Target, a DUF4138 domain-containing protein from Pedobacter: MRTLKLIAIGFLWSIKVLYANDSLKVDHLIQKIANTHLSQIQSDANGKVNGQLSKVLIVGDSLFFKLQIANRSNLNYQIDFIRFYVRDLKTSKRTVTQEQELYPIVSSVNQNNALKAGASLNEVFVLKQFPISKTSALFIEVYEKSGSRHLYLKVKQKHILKAKAISSIFNQK

Starting nanobody: QVQLVESGGGLVQVGGSLRLSCVVSGSIGSLFNIGWYRQAPGKRREMVADITFSGKTNYAGSVKGRFTISRDNAKKTSYLQMNNVKPEDTGVYYCRLGKFGRYWGQGTQVTVSS

Folding the sequences together gives this model.
Amino acid sequence: MRTLKLIAIGFLWSIKVLYANDSLKVDHLIQKIANTHLSQIQSDANGKVNGQLSKVLIVGDSLFFKLQIANRSNLNYQIDFIRFYVRDLKTSKRTVTQEQELYPIVSSVNQNNALKAGASLNEVFVLKQFPISKTSALFIEVYEKSGSRHLYLKVKQKHILKAKAISSIFNQK
Amino acid sequence: QVQLVESGGGLVQVGGSLRLSCVVSGSIGSLFNIGWYRQAPGKRREMVADITFSGKTNYAGSVKGRFTISRDNAKKTSYLQMNNVKPEDTGVYYCRLGKFGRYWGQGTQVTVSS
């Protein structure tokens, strides 16, 4: 009976420490994932600019999306913005398709959105779990600034449901 | 929808101080990054400072040591403290959701007078 009160006090202190550490763990995982080779699940190319999306990873309720963009052209490639949204795949019956836009956090404080000829970058995006059905998909769109070499990646529900636990990647070495 | 609204701009004398605010509202949690950008007359929009959801900061060389970015996650607000301002700090200041977000605030004008 005496030890239960001390354990409860310890739990409250540990809960506060865990909340403070959660954002630090996400930052650490983002950097670690950015430097880890993962199998590709989706890709697109436009004017020798390639985009590749890796296997989706999960920790808790957070989904991690690694996007590699490679500029294999002789021109500089500058990213304007990247949008994430969920849209119904069925062309419904003359009605306007509704998009649910998502706002991921980005892995890097690096503000270099420009890819010189031959350069590449890896970016890790984090989203909380979101509704997605067999009849909808997540779209990831990369827009070129002052150009037309946009990239379009479609992620089906199955890729999200098959998200791999990060512990299974890093603990098996 | 998500909105970003900048405020706190105005006229400030060289060497003075000014504090800008960016309020994020809409259907978004507290897990987001904020960047501050500025556009001087006749120049391209450039990064000034950013802050991650965990509080890690980054500054452009031209403002390092003079500007401080901070955030209040409970209020979904970022602050840009501008100290020892110079004429080259004149411009419209914008906030953005991360470095790849498509949404910008409307901007707030900062004018540094001598």
């Amino acid at each position: 009976m005496r030890t239960l009160k001390l354990i409860a006090i310890g739990f409250l202190w540990s809960i506060k420490v865990l909340y403070a550490n959660d954002s630090l763990k996400v930052d650490h995982l983002i950097q670690k994932i950015a430097n880890t080779h993962l199998s590709q699940i989706q890709s697109d190319a436009n004017g020798k600019v390639n985009g590749q999306l890796s296997k989706v990873l999960i920790v808790g309720d957070s989904l991690f999306f690694k996007l590699q963009i490679a500029n294999r052209s002789n021109l500089n490639y500058q990213i304007d913005f990247i949008r994430f949204y969920v849209r119904d795949l069925k062309t419904s019956k003359r009605t306007v398709t509704q998009e649910q836009e998502l706002y991921p956090i980005v892995s890097s404080v690096n503000q270099n959105n420009a890819l010189k000829a031959g350069a590449s970058l890896n970016e890790v995006f984090v989203l909380k779990q979101f509704p997605i059905s067999k009849t909808s998909a997540l779209f990831i769109e990369v827009y070129e600034k002052s150009g037309s070499r946009h990239l379009y990646l479609k992620v089906k529900q199955k890729h999200i449901l098959k998200a791999k636990a990060i512990s299974s990647i890093f603990n098996q070495k | 929808q998500v909105q970003l609204v900048e405020s706190g701009g105005g006229l400030v004398q060289v060497g003075g101080s000014l504090r800008l605010s960016c309020v994020v509202s809409g259907s978004i949690g507290s897990l987001f990054n904020i960047g501050w950008y500025r556009q001087a007359p006749g120049k391209r929009r450039e990064m000034v400072a950013d802050i991650t959801f965990s509080g890690k900061t980054n500054y452009a060389g031209s403002v390092k040591g003079r500007f401080t970015i901070s955030r209040d996650n409970a209020k979904k607000t970022s602050y840009l403290q501008m100290n020892n301002v110079k004429p080259e700090d004149t411009g419209v200041y914008y906030c953005r959701l991360g470095k790849f977000g498509r949404y910008w605030g409307q901007g707030t004008q900062v004018t540094v007078s001598s």

The site combined a target helix (S23 to Q31), strand residues including D80 to R83, E101, E123 and F125, and a loop from Y103 to N112. Initially, binder F53 in CDR2 lay against the helix and target I105. In CDR3, binder F100 rested on target I79, I82 and F125, while binder K99 and R102 formed salt bridges with target E123 and E101, respectively.

Numbering is sequential along each chain and follows no antibody scheme. All structures were modelled and all binding outcomes predicted from them; none was measured.

## Mutant 1

The computed binding call for I51→L, F53→Y and Y103→F was a gain over the starting design. Binder L51, like I51, made no lasting contact, and Y53 kept target S23, V26 and I105 but lost D27. Binder F103 stayed against target Y103 while giving up the hydrogen bond to E101. The gain may have been indirect, as binder D50 now reached target S108 and binder K99 bonded to the S107 backbone. With all three mutations, this became the running best.

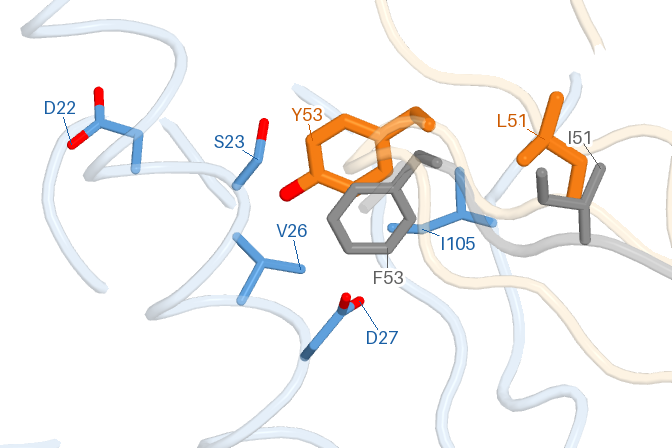
F53→Y and I51→L with target S23, V26, D27 and I105; old side chains are gray, new ones orange and target residues blue. These views use one predicted model apiece and draw its polar contacts as dashes; some don't hold up in repeat predictions, and the text doesn't count them.

## Mutant 2

With Y53→D and R102→I, the predicted association deteriorated sharply. No reliable pose emerged, leaving only the old contacts to interpret. Aspartate probably suited the nonpolar surface of target V26 and I105 poorly, and isoleucine could not replace the salt bridge to target E101.

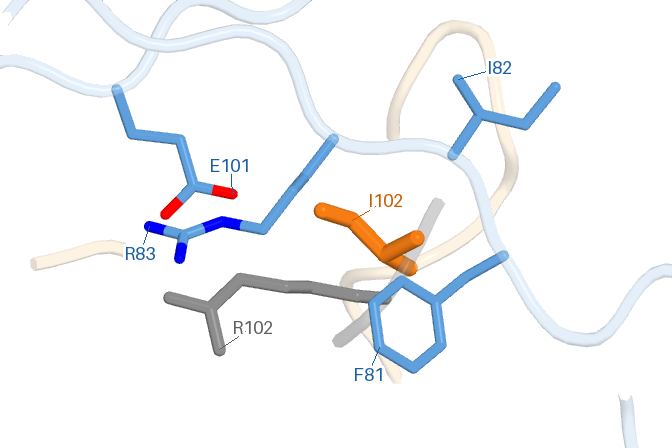
R102→I laid onto the earlier pose, with target F81, R83 and E101.

## Mutant 3

One would expect the F32→Q, S54→R, F103→W mutant to bind far more weakly than the running best. Binder Q32 settled against target I105, binder R54 exchanged a hydrogen bond for a salt bridge to target D27, and W103 retained target Y103. These contacts did not explain the result, although binder N33, D50 and K99 each lost an interaction with the target loop.

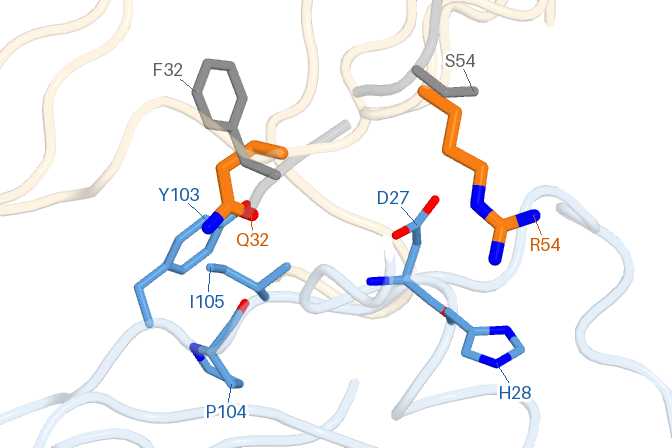
S54→R and F32→Q with target D27 and I105, the old binder laid onto the new pose.

## Mutant 4

Under K56→R and K99→I, interaction with the target was predicted to be disfavoured. The binder shifted, and its R56 gained a salt bridge to target D27 as its S54 lost the hydrogen bond there. Binder I99 met target I82 and Q111 but lacked the lysine's salt bridge to E123 and bond to the S107 backbone, losses that plausibly outweighed the new contacts.

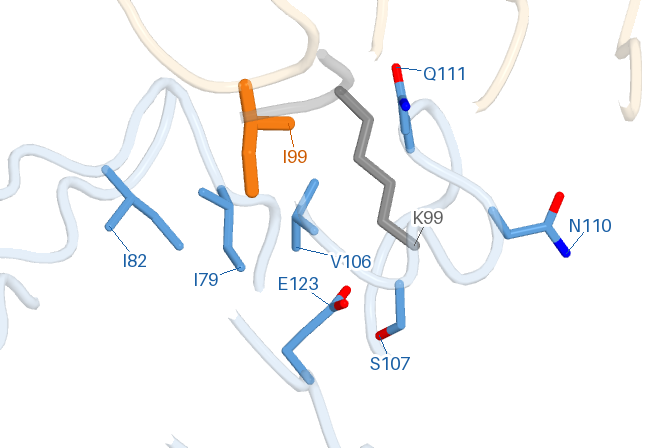
K99→I with target I82, S107, Q111 and E123.

## Mutant 5

The complex carrying G29→T, D50→S and Y53→Q was modelled as much less tight than that of the running best. Binder T29 stayed off the interface, and S50 lost the aspartate's hydrogen bond to target S108. In a shifted pose, binder Q53 reached only target S23, suggesting that a flexible amide could not cover V26 and I105 as a ring had.

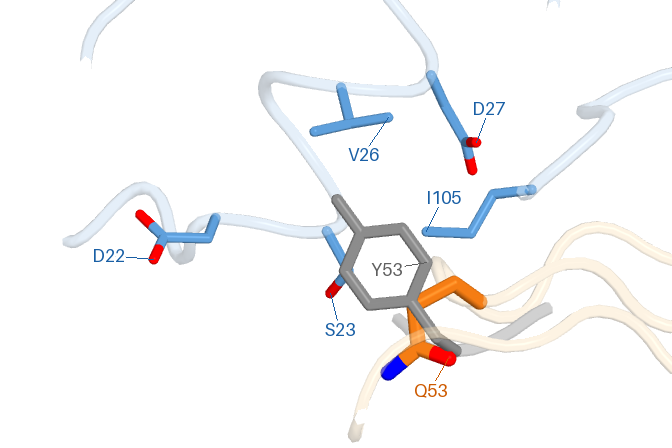
Y53→Q with target S23, V26 and I105.

## Mutant 6

For S54→R and F100→G, the predicted binding call was a large loss. The binder could not be placed with confidence. Its S54 had hydrogen-bonded to target D27, and its F100 had covered target I79, I82, V106 and F125. Glycine, with no side chain, would presumably leave that hydrophobic patch bare.

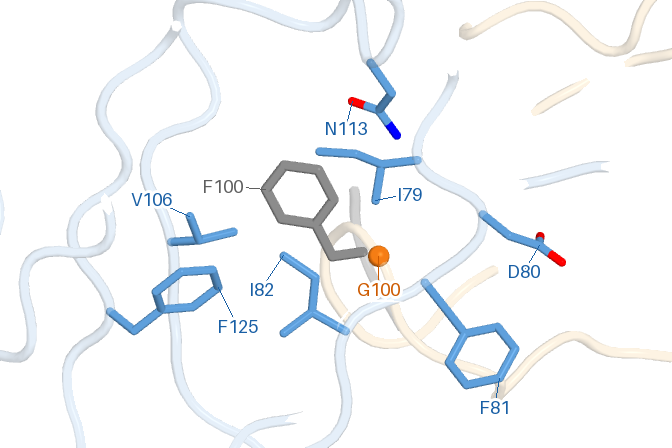
F100→G laid onto the earlier pose, with target I79, I82, V106 and F125.

## Mutant 7

With K56→Y, R96→T and F103→N, the modelled association worsened greatly. Binder Y56 only grazed target D27 and S108, and N103 still lay against target Y103. Binder T96 was probably too short to keep the arginine's hydrogen bond to the target D80 backbone. Bonds from binder S54 and K99 to target D27 and S107 also disappeared.

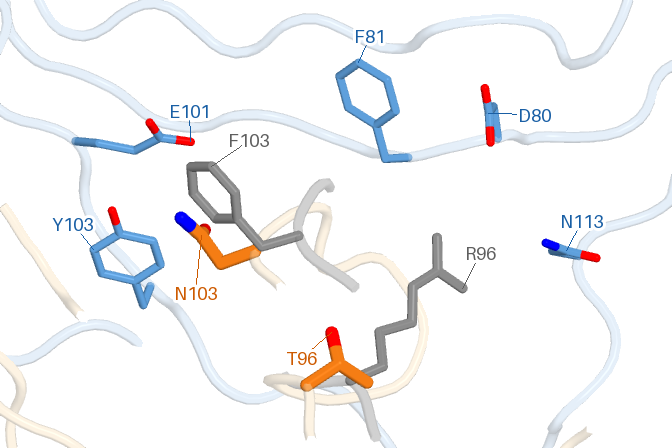
F103→N and R96→T with target D80, E101 and Y103.

## Mutant 8

One would expect the Y53→F, R102→S mutant to bind far more tightly than the running best. The pose shifted, and the restored binder F53 added target D27, I30, V106 and S107 to the tyrosine's contacts. Binder S102 stayed against target F81 and R83 and hydrogen-bonded to E101 in place of the salt bridge. It also removed a positive charge from beside target R83.

Relief of that repulsion and deeper seating of the ring may both have contributed, but neither mutation was tested alone. Elsewhere, binder L31 gained target S23 and I105, and binder Y37 bonded to target N110. Both mutations were carried forward in the new running best.

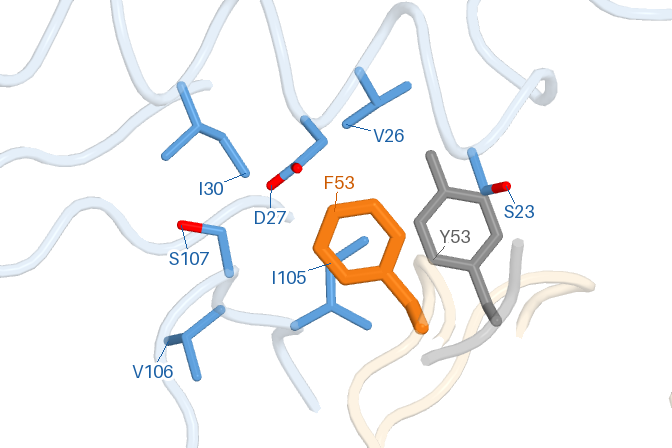
Y53→F with target V26, D27, I30, I105 and V106.

## Mutant 9

Under S30→D, F32→Y and K99→Q, the computed interaction was strongly disfavoured. Neither binder D30 nor Y32 held a contact. Binder K99 had run along target S108 to N110 and paired with E123, whereas Q99 hydrogen-bonded to target N110 and N113. These neutral bonds may not have compensated for the missing salt bridge.

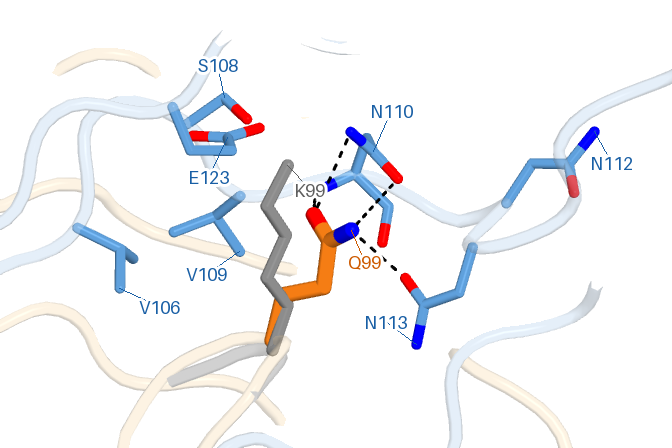
K99→Q with target S108, N110, N113 and E123.

## Mutant 10

The complex with K56→I and K99→Q was predicted to hold far less tightly than that of the running best. No dependable pose was found. Binder K56 and K99 had formed salt bridges with target D27 and E123, respectively, so the mutations probably deprived both acids of their partners.

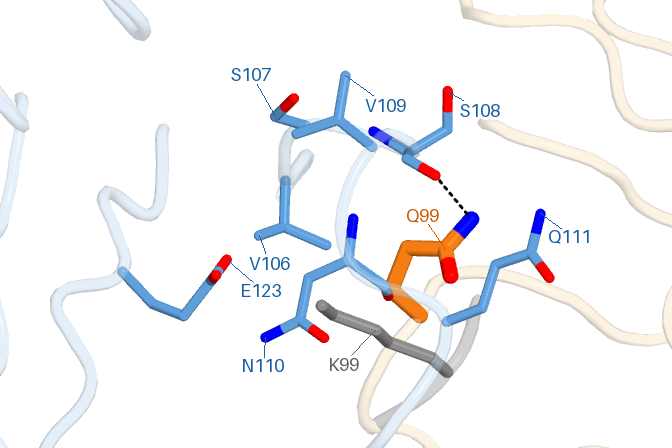
K99→Q with target S108, V109, N110 and E123.

## Mutant 11

The computed binding call for N33→Y and K99→S was a heavy loss, and the placement was uncertain. Binder N33 had touched target I105 and bonded to the V106 backbone, a close fit that tyrosine might crowd. Serine lacked the length and charge with which binder K99 had reached target E123.

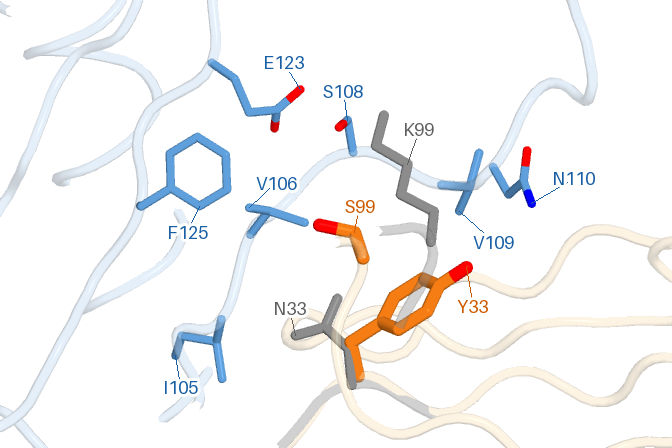
K99→S and N33→Y laid onto the earlier pose, with target I105, V106 and E123.

## Mutant 12

With F53→T and L97→W, the predicted association fell steeply, and no trustworthy pose remained. Threonine was probably too small to span target V26, I30 and I105 as binder F53 had. Tryptophan may also have been too bulky where binder L97 had met target Y103.

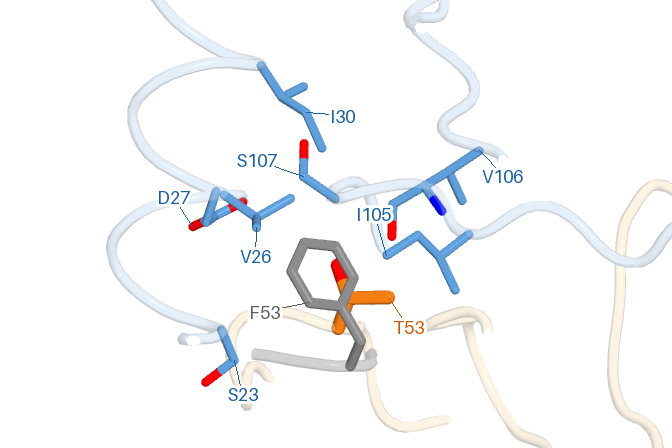
F53→T laid onto the earlier pose, with target V26, I30 and I105.

## Mutant 13

One would expect much weaker binding from the L31→K, D50→N, S54→T mutant than from the running best. Its pose was unresolved. Lysine would bring a charge to where binder L31 had covered target S23 and I105, a likely penalty. The milder changes could have disturbed contacts with target N110 and D27.

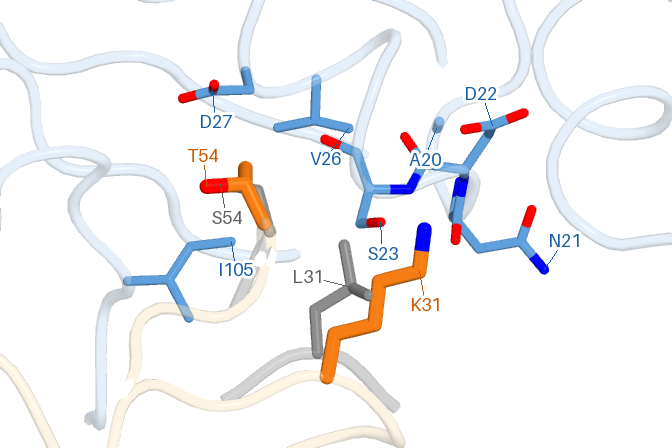
L31→K and S54→T laid onto the earlier pose, with target S23, D27 and I105.

## Mutant 14

Under F32→W, N58→Y and R96→I, binding was predicted to be heavily disfavoured. Binder W32, like F32, only brushed target I105. Binder Y58 kept target V109 but lost the hydrogen bond to the N110 backbone, and binder I96 lost the one to the target D80 backbone. These polar links to the main chain seemed the likeliest cost.

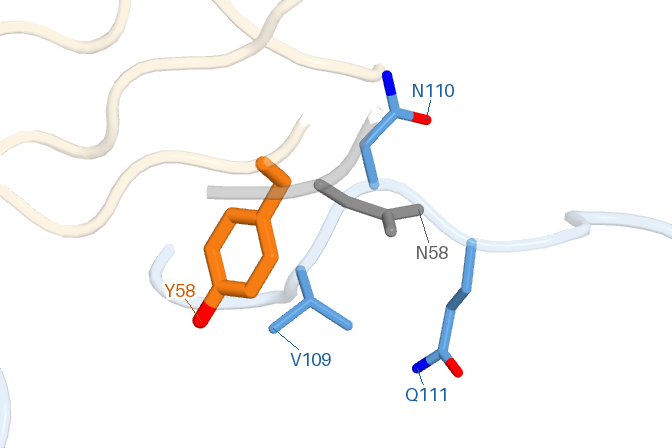
N58→Y with target V109, N110 and Q111.

## Mutant 15

The complex bearing S27→N, N58→D and F100→G was computed to be far weaker than that of the running best, with no well-defined pose. Binder S27 had been marginal. More plausible causes were removal of the ring from target I79, I82 and F125, and of the amide bonded to the target N110 backbone.

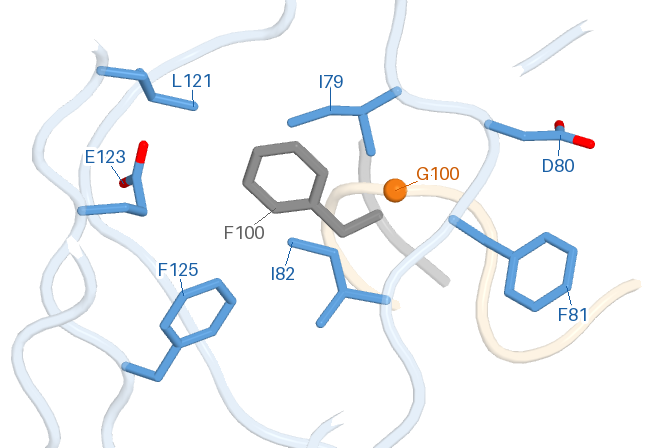
F100→G laid onto the earlier pose, with target I79, I82 and F125.

## Mutant 16

The predicted binding call for D50→L, S54→N and N58→V was a large loss. The model gave no secure placement. Binder D50 and N58 had both hydrogen-bonded to the target N110 backbone, which nonpolar side chains cannot do. The effect of binder N54 near target D27 could not be separated.

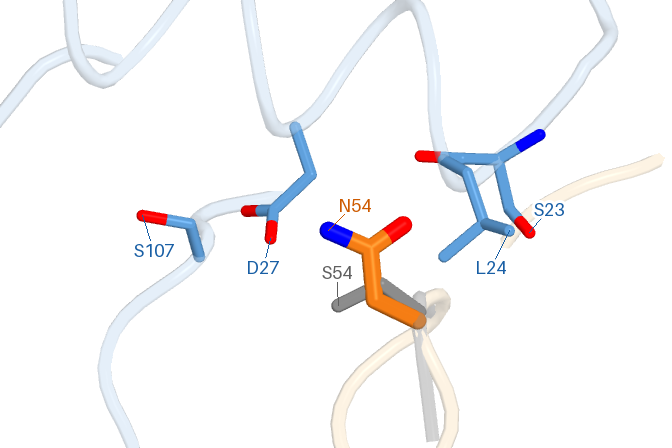
S54→N laid onto the earlier pose, with target S23, D27 and S107.

## Mutant 17

With S54→D, R96→H and F100→Q, the modelled association deteriorated severely, leaving the pose in doubt. Binder D54 may have repelled target D27, and H96 may have fallen short of target D80. Glutamine was probably a poor substitute for the ring against target I79, I82 and F125.

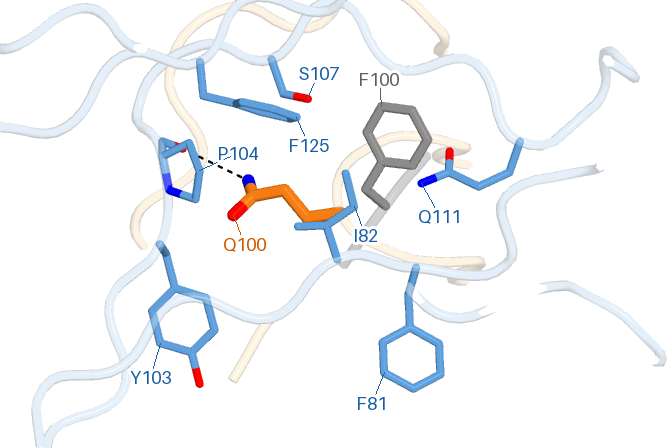
F100→Q with target F81, I82 and F125.

## Mutant 18

One would expect the L31→F, S102→T mutant to bind far more weakly than the running best. No convincing pose was obtained, and the old contacts did not readily explain so large an effect. Added bulk may have crowded target S23 and I105 at binder position 31, or target F81 and R83 at position 102.

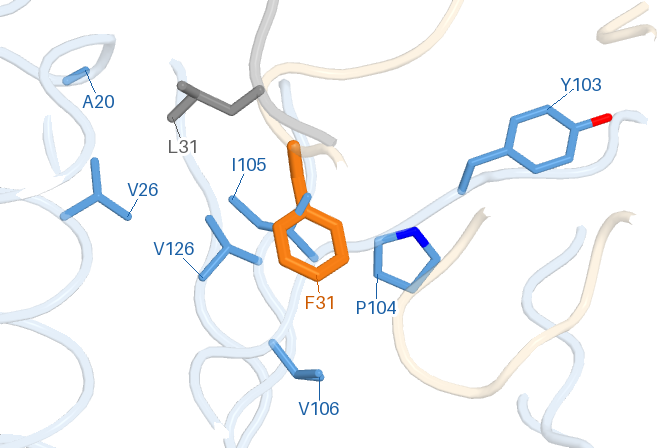
L31→F laid onto the earlier pose, with target V26, Y103 and I105.

## Best design and target preferences

Mutant 8 was the best overall and was predicted to bind far better than the start, with a confidently modelled interface. Its net mutations were I51→L, R102→S and Y103→F.

Final nanobody: QVQLVESGGGLVQVGGSLRLSCVVSGSIGSLFNIGWYRQAPGKRREMVADLTFSGKTNYAGSVKGRFTISRDNAKKTSYLQMNNVKPEDTGVYYCRLGKFGSFWGQGTQVTVSS

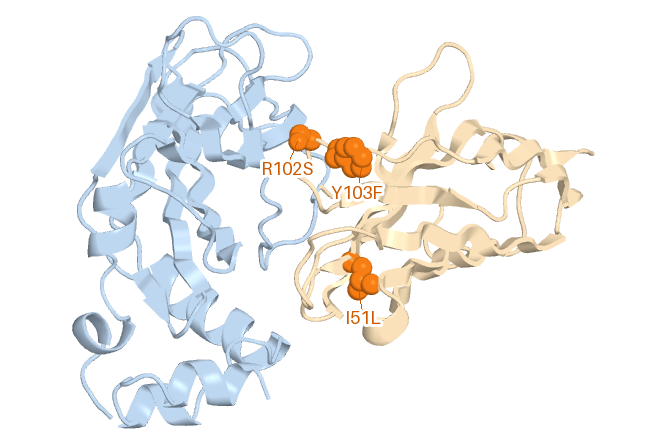
The final complex, with the target pale blue, the binder pale orange and side chains that differ from the start as orange spheres.

Because mutations always came in groups, preferences at single positions were inferred. The predictions favoured aromatic anchors: binder F53 between the target helix and loop, and binder F100 on target I79, I82 and F125. They favoured lysines at binder positions 56 and 99, facing target D27 and E123, and a small, neutral serine at 102, beside target R83 and E101. Binder N33, D50, N58 and R96 supplied polar side chains for the target backbone, while binder L31 covered target I105.

The predictions argued against small or polar non-aromatic replacements for either anchor, loss of the charge at binder position 99, removal of the hydrogen bonds to the target backbone, and added bulk at binder positions 31 and 102 together.